# Designing an antibody Fv against a PaaI family thioesterase

A proline, the second of a consecutive pair in an exposed loop, is the landmark of this site on a PaaI family thioesterase from Ferrovibrio sp. Every structure and binding outcome here is computed, and none is measured.

Target sequence: MDGLSFLRHLLDSGTTPPGIGHTLDFSLQAVDAGSVTLTARPSKAHYNPLGTVHGGYAATVLDGAMALALHSTLPAGQGYTTTALTIHYTRPMTAESAPLRAIGKLVQRGGRAASATAELFDAEGRLCAHGSSALMIFDIPAAKA

Starting Fv: VH: EVQLVESGGGLIQPGGSLRLSCAASGLSISTNPMHWVRQAPGKGLEWVSVLLKSGKIKYADSVKGRFTISRNNSKNTLYLQMNSLRAEDTAIYYCARVQQHGGLSWGQGTLVTVSS VL: DIQMTQSPSSVSASVGDRVTITCRASQGIYWELAWYQQKPGKAPQLLIYAADFLESGVPPRFSGSGSGTDFTLTITSLQPEDFASYYCQQLGYSLRLTFGGGTKVEIK

Predicted structure:
Amino acid sequence: MDGLSFLRHLLDSGTTPPGIGHTLDFSLQAVDAGSVTLTARPSKAHYNPLGTVHGGYAATVLDGAMALALHSTLPAGQGYTTTALTIHYTRPMTAESAPLRAIGKLVQRGGRAASATAELFDAEGRLCAHGSSALMIFDIPAAKA
Amino acid sequence: EVQLVESGGGLIQPGGSLRLSCAASGLSISTNPMHWVRQAPGKGLEWVSVLLKSGKIKYADSVKGRFTISRNNSKNTLYLQMNSLRAEDTAIYYCARVQQHGGLSWGQGTLVTVSS
Amino acid sequence: DIQMTQSPSSVSASVGDRVTITCRASQGIYWELAWYQQKPGKAPQLLIYAADFLESGVPPRFSGSGSGTDFTLTITSLQPEDFASYYCQQLGYSLRLTFGGGTKVEIK
Repeated sequence: MDGLSFLRHLLDSGTTPPGIGHTLDFSLQAVDAGSVTLTARPSKAHYNPLGTVHGGYAATVLDGAMALALHSTLPAGQGYTTTALTIHYTRPMTAESAPLRAIGKLVQRGGRAASATAELFDAEGRLCAHGSSALMIFDIPAAKA
Repeated sequence: EVQLVESGGGLIQPGGSLRLSCAASGLSISTNPMHWVRQAPGKGLEWVSVLLKSGKIKYADSVKGRFTISRNNSKNTLYLQMNSLRAEDTAIYYCARVQQHGGLSWGQGTLVTVSS
Repeated sequence: DIQMTQSPSSVSASVGDRVTITCRASQGIYWELAWYQQKPGKAPQLLIYAADFLESGVPPRFSGSGSGTDFTLTITSLQPEDFASYYCQQLGYSLRLTFGGGTKVEIK
């Protein structure tokens, strides 16, 4: 299944793959080729010791949005991995900031490398963080017998 | 806590019609994929229909053209309109909701008996 | 559509036994498989999602394994409350669900 079809299947079925999105309570909200929107609902379990949403939480959501933006453009049989992640924080968040919205966009894709950006907004539409990533694209080896 | 409560089952003659209801609480059916699954007495589980988050609808071949899935968002209720009922439609009908991790959670079921 | 072949159709076992149930999909479904337990007169209950993840509250004697087309549910030490019917179910990209034929686990 190509990446766009796979992500649309997740959206249509209303499911989140097993993994970090389940643990951190974020999921797919919308997808088009090269563009992904995630929604997130952080809780006090996701706080730093000073009582705001941990910077690592926001970074994880933005990383997911950027990686899925690439995924939405890939044919079946290709994988990807993030090789660099840069995040800038512009506004502290709390559980009352939810639902958060992360918009990831593919900037450029070559044969083996890609770059993406993302922005994270609170429920009032205020920018809380943004970032960029570099990703590597590889062919998934033929399925083992 | 999510609860799904089916109703509207009963005894009906072949060729007849019934409408099943599934009242949901603890979630909004307008934003959750909802399924109907049935089980004939002493038999296994058979998928009947789905209303997806996108609004797309699918039916099992055995019921296509005879059954219609729908919803009333203001009542938070899912429906299954069953027309041209046959003896092989006799079953307990379950409403099921797809959880975020992909598994189903089920209501208690409502019995439909199609018999002369 | 994706057909699910579940075996065995029944098994007689004693408390403490290891029980293994298999499901085979007619084509690859990756990890999109669930297992359900059903007791007489009750609705099915989720045991395992995504092939090998335990649903909250499910005892650790239940485990799932497999990917692609071949999947297994294992009960490592059967308890009296485990005598029930078990079903696998695919949640593939067809958006049409299918169930295995079921396995009845009975007391020997």

H: and L: mark the binder's heavy and light chains, each numbered sequentially, and unprefixed residues belong to the target. At the outset, the light chain meets Pro17, Pro18 and the helical His9, while the heavy chain contacts Asp12, Ser13, Gly14, Thr16 and His22. The starting design is our first running best.

## L: leucine 95 to tyrosine

L:Leu95, in CDR-L3, packs against His9 and Asp12. Scored against the running best, the tyrosine candidate is predicted to bind far worse. It has no reliable pose, perhaps because a rigid ring fits poorly against the helix.

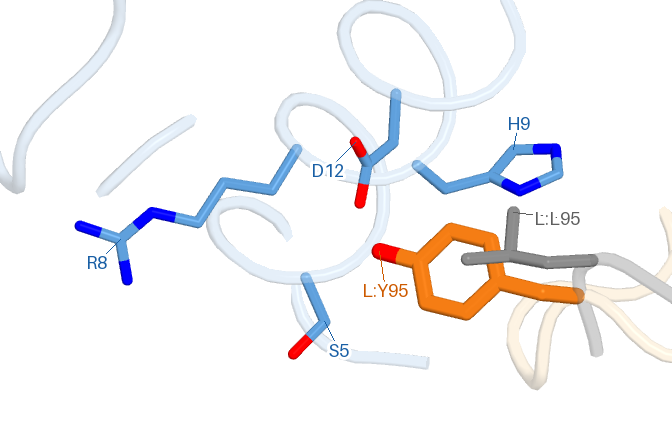
L: leucine 95 to tyrosine near Ser5, Arg8, His9 and Asp12, with the old side chain gray, the new one orange and target residues blue. Dashes in these pictures mark polar contacts in a single prediction; some don't hold up in repeat predictions, and the text doesn't count them.

## L: leucine 91 to threonine

L:Leu91, also in CDR-L3, only grazes His9 and Thr15. After this swap, the binder shows a large predicted loss in affinity. No dependable pose emerges. Such faint contacts explain little, but leucine's hydrophobic bulk may support the binder's own loops.

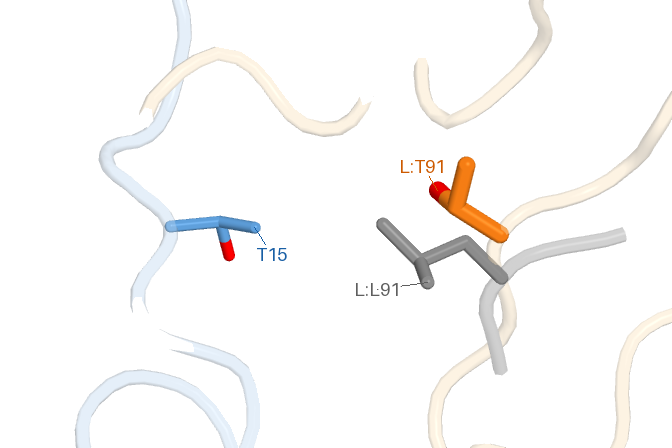
L: leucine 91 to threonine beside Thr15.

## H: leucine 52 to lysine, L: tryptophan 31 to phenylalanine, L: alanine 50 to methionine

H:Leu52 rests on Asp12, L:Trp31 on both prolines, and L:Ala50 on Pro18. In modelled binding, the trio is a long step backward. The complex becomes uncertain, and we cannot assign blame to any one swap.

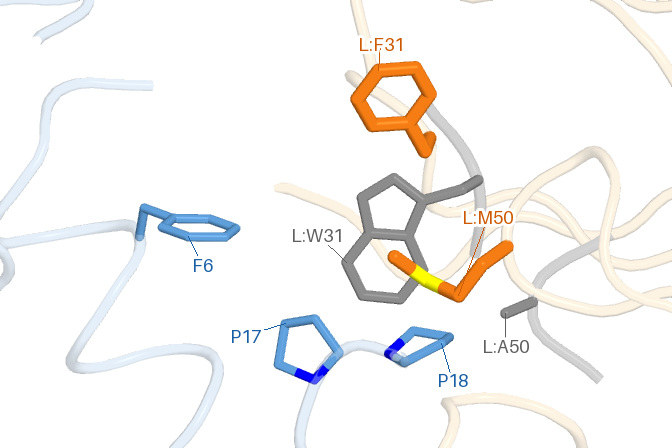
L: tryptophan 31 to phenylalanine and L: alanine 50 to methionine, with Phe6, Pro17 and Pro18.

## H: glutamine 99 to threonine, L: phenylalanine 53 to tryptophan, L: leucine 95 to phenylalanine

H:Gln99 brushes Gly14 and Thr15, L:Phe53 covers Pro18, and L:Leu95 meets His9 and Asp12. Together the swaps strongly disfavor predicted binding, leaving no trustworthy pose. A ring at L:95 is again a suspect, although it is not isolated here.

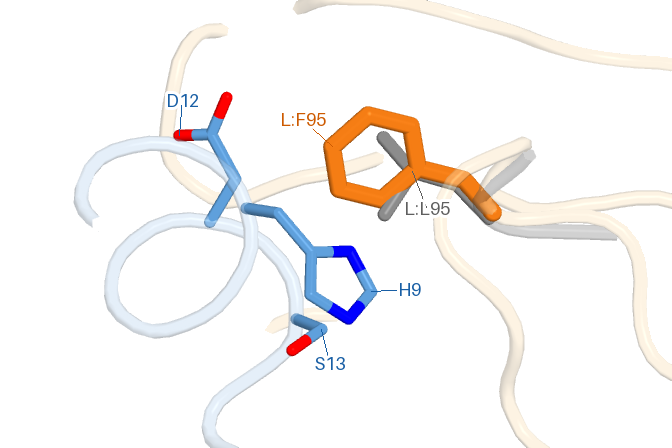
L: leucine 95 to phenylalanine near His9, Asp12 and Ser13.

## L: phenylalanine 53 to tyrosine

L:Phe53, in CDR-L2, lies against Pro18. The computed consequence for complex formation is essentially no difference. Tyrosine keeps the contact, so the ring probably does the work and the hydroxyl adds little. We retain phenylalanine.

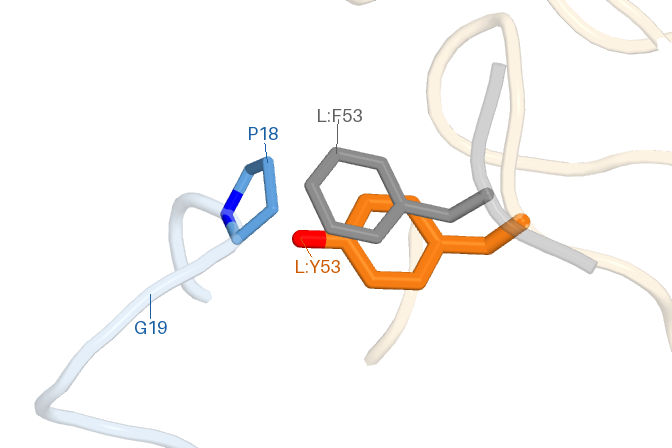
L: phenylalanine 53 to tyrosine beside Pro18 and Gly19.

## L: leucine 91 to glutamate

L:Leu91 sits at the fringe of His9 and Thr15. This candidate's predicted binding is judged far worse, and its placement is unreliable. Both threonine and glutamate are more polar than leucine, which suggests that this position needs a hydrophobic side chain.

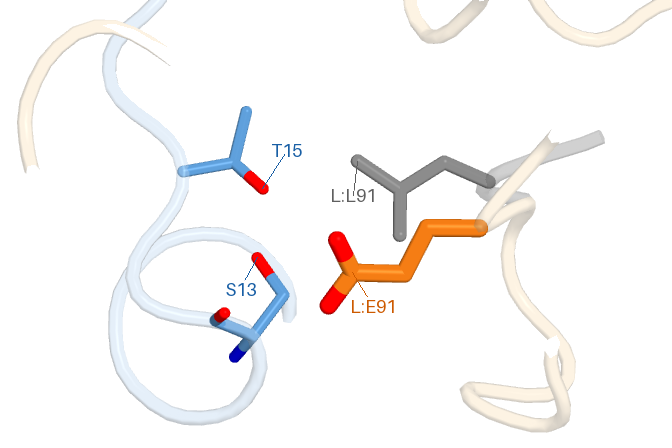
L: leucine 91 to glutamate near Ser13 and Thr15.

## H: proline 33 to tyrosine

H:Pro33, in CDR-H1, sits against Ser13 and Gly14. With tyrosine, the binder is expected to lose affinity. No firm pose results, plausibly because the target backbone passes too close to admit a large ring.

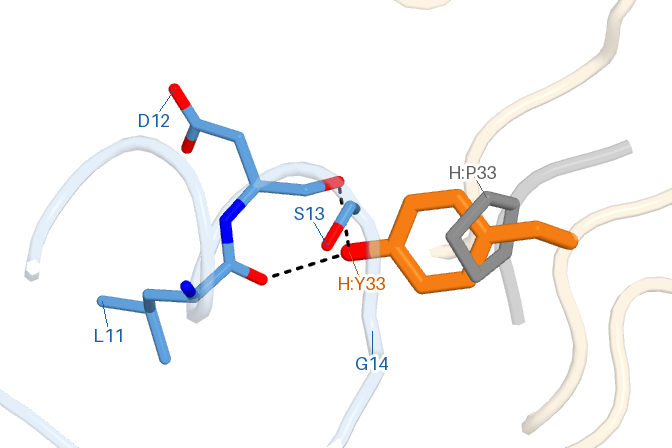
H: proline 33 to tyrosine alongside Leu11, Asp12, Ser13 and Gly14.

## L: glutamate 32 to isoleucine

L:Glu32, in CDR-L1, hydrogen-bonds to His9. In predicted binding, isoleucine is an improvement, and we carry it forward.

The hydrogen bond gives way to packing on Thr15, which L:Trp31 now also touches. L:Tyr30 reaches Phe6 and H:Gln100 reaches His22, while L:Leu95 leaves Asp12. Burying a carboxylate is costly, so a nonpolar neighbor may suit Thr15 better.

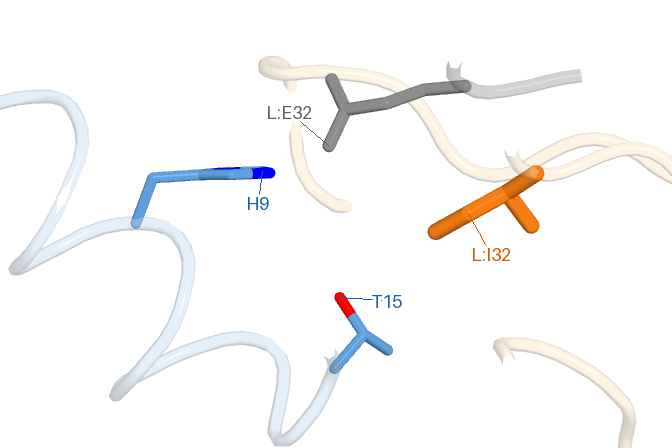
L: glutamate 32 to isoleucine with His9 and Thr15.

## H: histidine 101 to tryptophan

H:His101, in CDR-H3, now makes only glancing contact with His22. Applied to the running best, tryptophan favors predicted binding, and we keep it.

The indole spreads over Thr16, Pro17, Pro18, Gly21 and His22. Thr15 gains packing from H:Val98 and a hydrogen bond from the H:Gln99 backbone, and the H:Ser54 backbone bonds to Asp12. H:Gln100 releases His22, and L:Tyr93 releases Met1. Broad aromatic faces pair well with proline rings, which likely helps seat the whole loop.

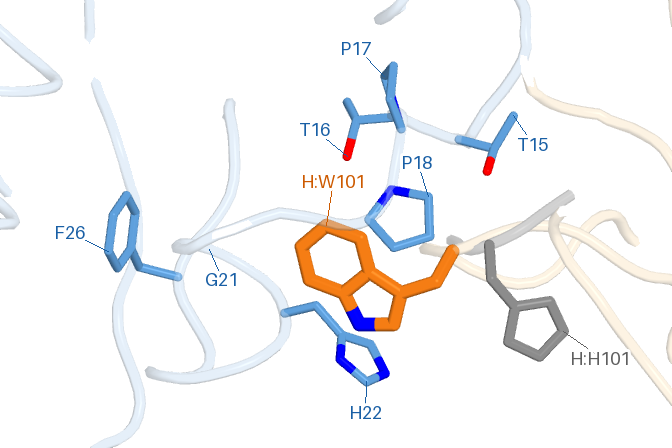
H: histidine 101 to tryptophan among Thr15, Thr16, Pro17, Pro18, Gly21, His22 and Phe26.

## H: lysine 56 to asparagine, L: phenylalanine 53 to tyrosine, L: leucine 91 to phenylalanine

H:Lys56 skims Asp12, L:Phe53 packs on Pro18 and His22, and L:Leu91 skims Ser13 and Thr15. The combination makes little computed difference to binding and is set aside.

L:Tyr53 keeps both partners, and the other new side chains remain peripheral. H:Lys53 engages Asp12 as L:Leu95 loses it. Tolerance of phenylalanine at L:91 fits a need for hydrophobic bulk, though the swaps could offset one another.

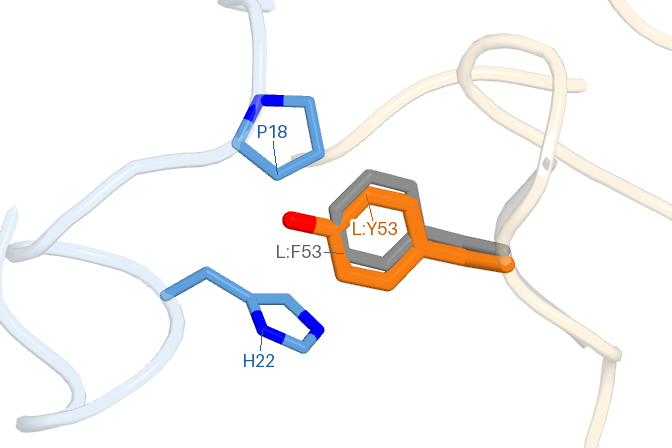
L: phenylalanine 53 to tyrosine against Pro18 and His22.

## H: lysine 53 to glutamine

H:Lys53, in CDR-H2, hydrogen-bonds to Asp12 through its backbone. Predicted binding is judged about equivalent, so lysine stays. Glutamine packs on Leu11 instead, and L:Tyr30 loses touch with Pro17. The lysine's charge appears to contribute little.

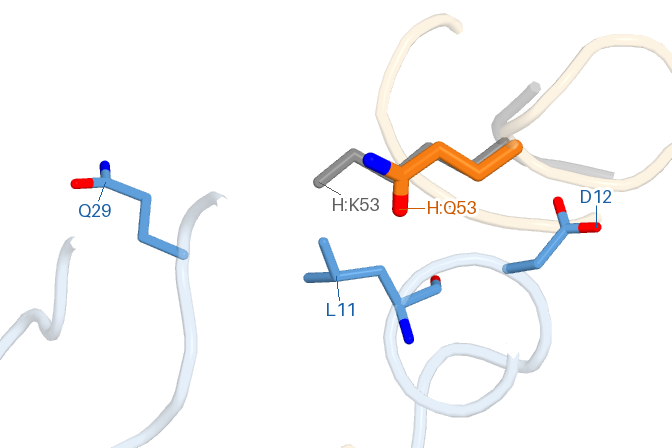
H: lysine 53 to glutamine near Leu11, Asp12 and Gln29.

## H: tryptophan 101 to glutamine

H:Trp101 spans Thr16, the prolines, Gly21 and His22. After this swap, modelled affinity falls sharply.

Glutamine merely brushes His22. Although L:Tyr93 regains Met1, the backbones of H:Gln99, H:Gln100 and H:Gly102 all lose their hydrogen bonds to Thr15. The indole thus seems to hold its neighbors in bonding position.

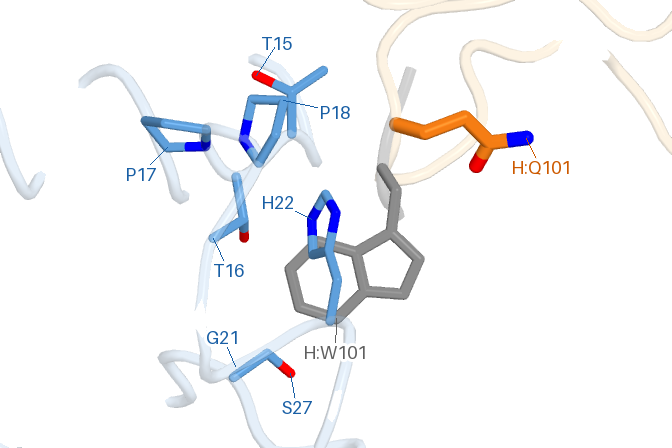
H: tryptophan 101 to glutamine, with Thr15 through Pro18, Gly21, His22 and Ser27.

## H: proline 33 to alanine, H: leucine 52 to alanine, H: lysine 53 to arginine

H:Pro33 touches Ser13 and Gly14, H:Leu52 touches Asp12, and the H:Lys53 backbone bonds to Asp12. In predicted binding, this candidate is a step forward and becomes the running best.

H:Ala33 keeps Ser13, and H:Ala52 keeps Asp12. H:Arg53 packs along Leu11, Asp12 and Gly14, hydrogen-bonds to the Leu11 backbone, and pairs backbone to backbone with Asp12. H:Lys56 gains a salt bridge to Asp12, and L:Tyr93 returns to Met1. Smaller side chains may let the helix end nestle closer, but the credit belongs to the set.

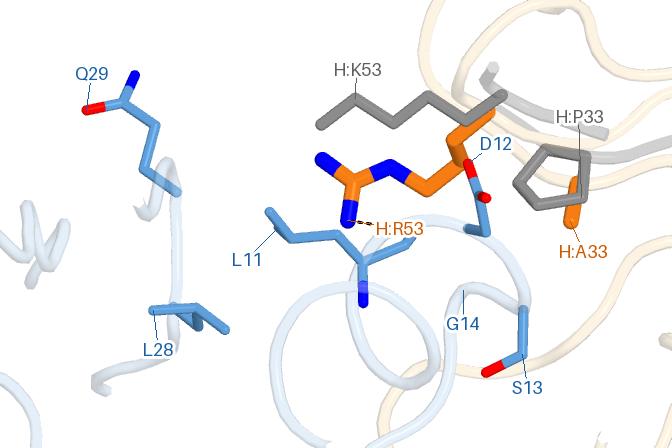
H: lysine 53 to arginine and H: proline 33 to alanine, with Leu11 through Gly14, Leu28 and Gln29.

## H: tryptophan 101 to phenylalanine, L: tryptophan 31 to isoleucine, L: tyrosine 93 to phenylalanine

H:Trp101 now extends from Thr16 and the prolines to Gly21, His22 and Ser27. L:Trp31 contacts Phe6, Thr16 and Pro17, while L:Tyr93 contacts Met1, Phe6 and His9. These swaps heavily disfavor computed binding.

H:Phe101 misses Gly21 and Ser27, L:Ile31 only grazes the prolines, and L:Phe93 loses Phe6 while adding a backbone hydrogen bond to His9. The H:Gln99 bond to Thr15 and L:Tyr49 packing on Pro18 also disappear. Reduced aromatic coverage is a plausible shared cause.

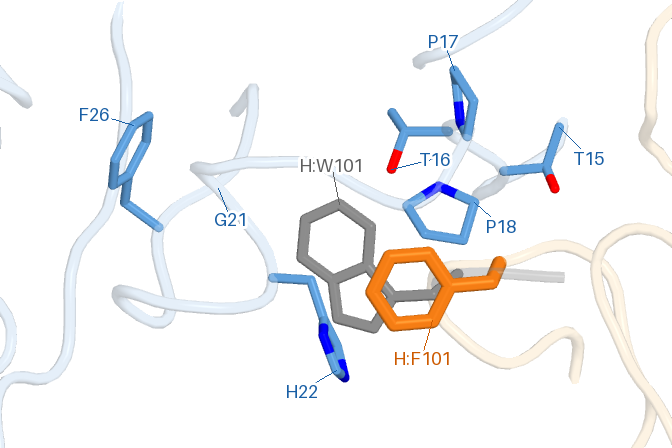
H: tryptophan 101 to phenylalanine, with Thr15 through Pro18, Gly21, His22 and Phe26.

## L: tyrosine 49 to glutamate

L:Tyr49, a framework residue, packs on Pro18 and hydrogen-bonds to His22. The predicted consequence for complex formation is a large loss.

Glutamate holds no lasting target contact, presumably because it cannot replace the ring against proline. New contacts arise elsewhere with Phe6, His9 and His22, but H:Arg53 and H:Ser54 loosen their hold on Asp12, and H:Val98 leaves Thr15.

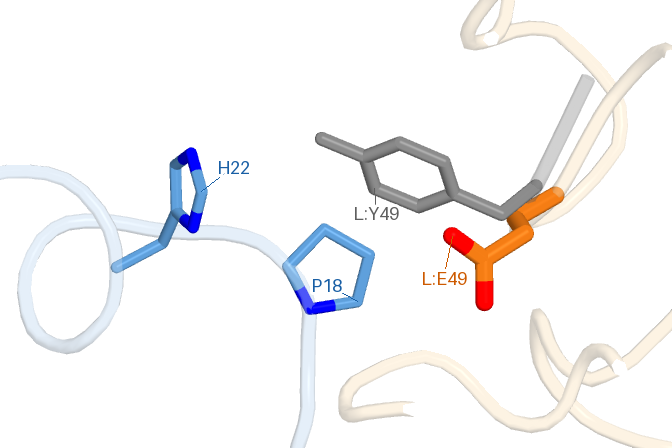
L: tyrosine 49 to glutamate near Pro18 and His22.

## H: glutamine 99 to asparagine

H:Gln99, in CDR-H3, bonds to Thr15 through its backbone. Against the running best, asparagine is predicted to bind far worse.

It scarcely reaches Gly14 and Thr15. H:Val98 and H:Gln100 lose contacts with Thr15, and the H:Ser54 backbone lets go of Asp12. Since asparagine has the same backbone atoms, we infer that the longer side chain helps shape the loop.

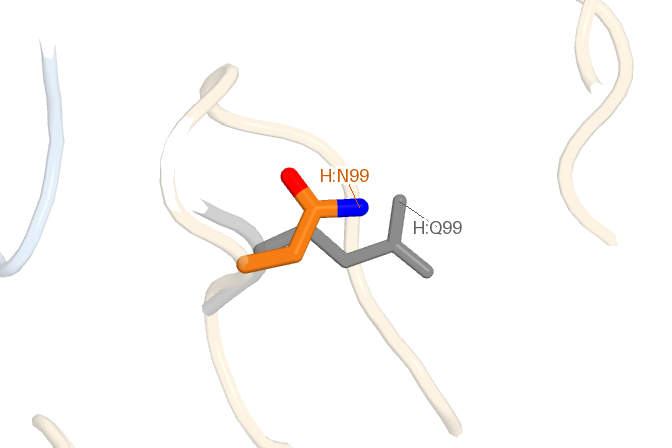
A close-up of H: glutamine 99 to asparagine.

## What the predictions favor

The overall best carries L:Ile32, H:Trp101, H:Ala33, H:Ala52 and H:Arg53. It is predicted to bind far better than the start, with a confidently modelled interface.

Final Fv: VH: EVQLVESGGGLIQPGGSLRLSCAASGLSISTNAMHWVRQAPGKGLEWVSVLARSGKIKYADSVKGRFTISRNNSKNTLYLQMNSLRAEDTAIYYCARVQQWGGLSWGQGTLVTVSS VL: DIQMTQSPSSVSASVGDRVTITCRASQGIYWILAWYQQKPGKAPQLLIYAADFLESGVPPRFSGSGSGTDFTLTITSLQPEDFASYYCQQLGYSLRLTFGGGTKVEIK

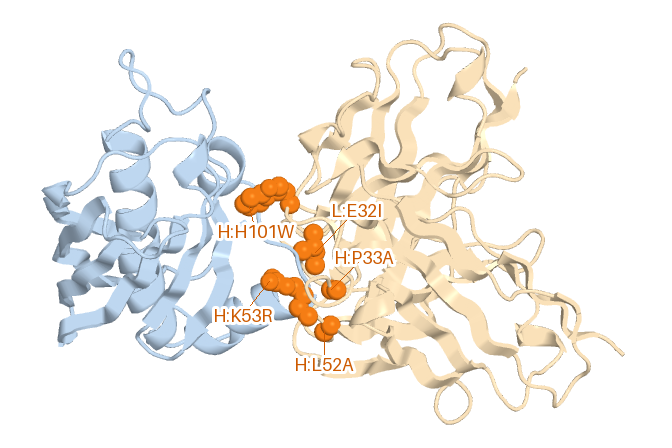
The whole final complex, with the target pale blue, the binder pale orange and side chains that differ from the start as orange spheres.

Around Pro17, Pro18 and His22, the predictions favor aromatic cover: tryptophan at H:101, tyrosine at L:49, and phenylalanine or tyrosine at L:53. L:Trp31 and L:Tyr93 extend that cover to Phe6, although neither is tested alone.

Thr15 and Thr16 take hydrogen bonds from the CDR-H3 backbone, apparently supported by H:Trp101 and H:Gln99. Nearby, the models prefer isoleucine to glutamate at L:32 and hydrophobic bulk at L:91, though neither position is a prominent contact in the final complex.

From Leu11 to Gly14, the favored combination is small residues at H:33 and H:52 with arginine at H:53, leaving H:Ser54 and H:Lys56 to bond with Asp12. Leucine at L:95 suits the helix at His9.

The predictions argue against large rings at H:33 and L:95, polar residues at L:91, a shorter side chain at H:99, and trading the rings at H:101 or L:49 for flexible polar side chains.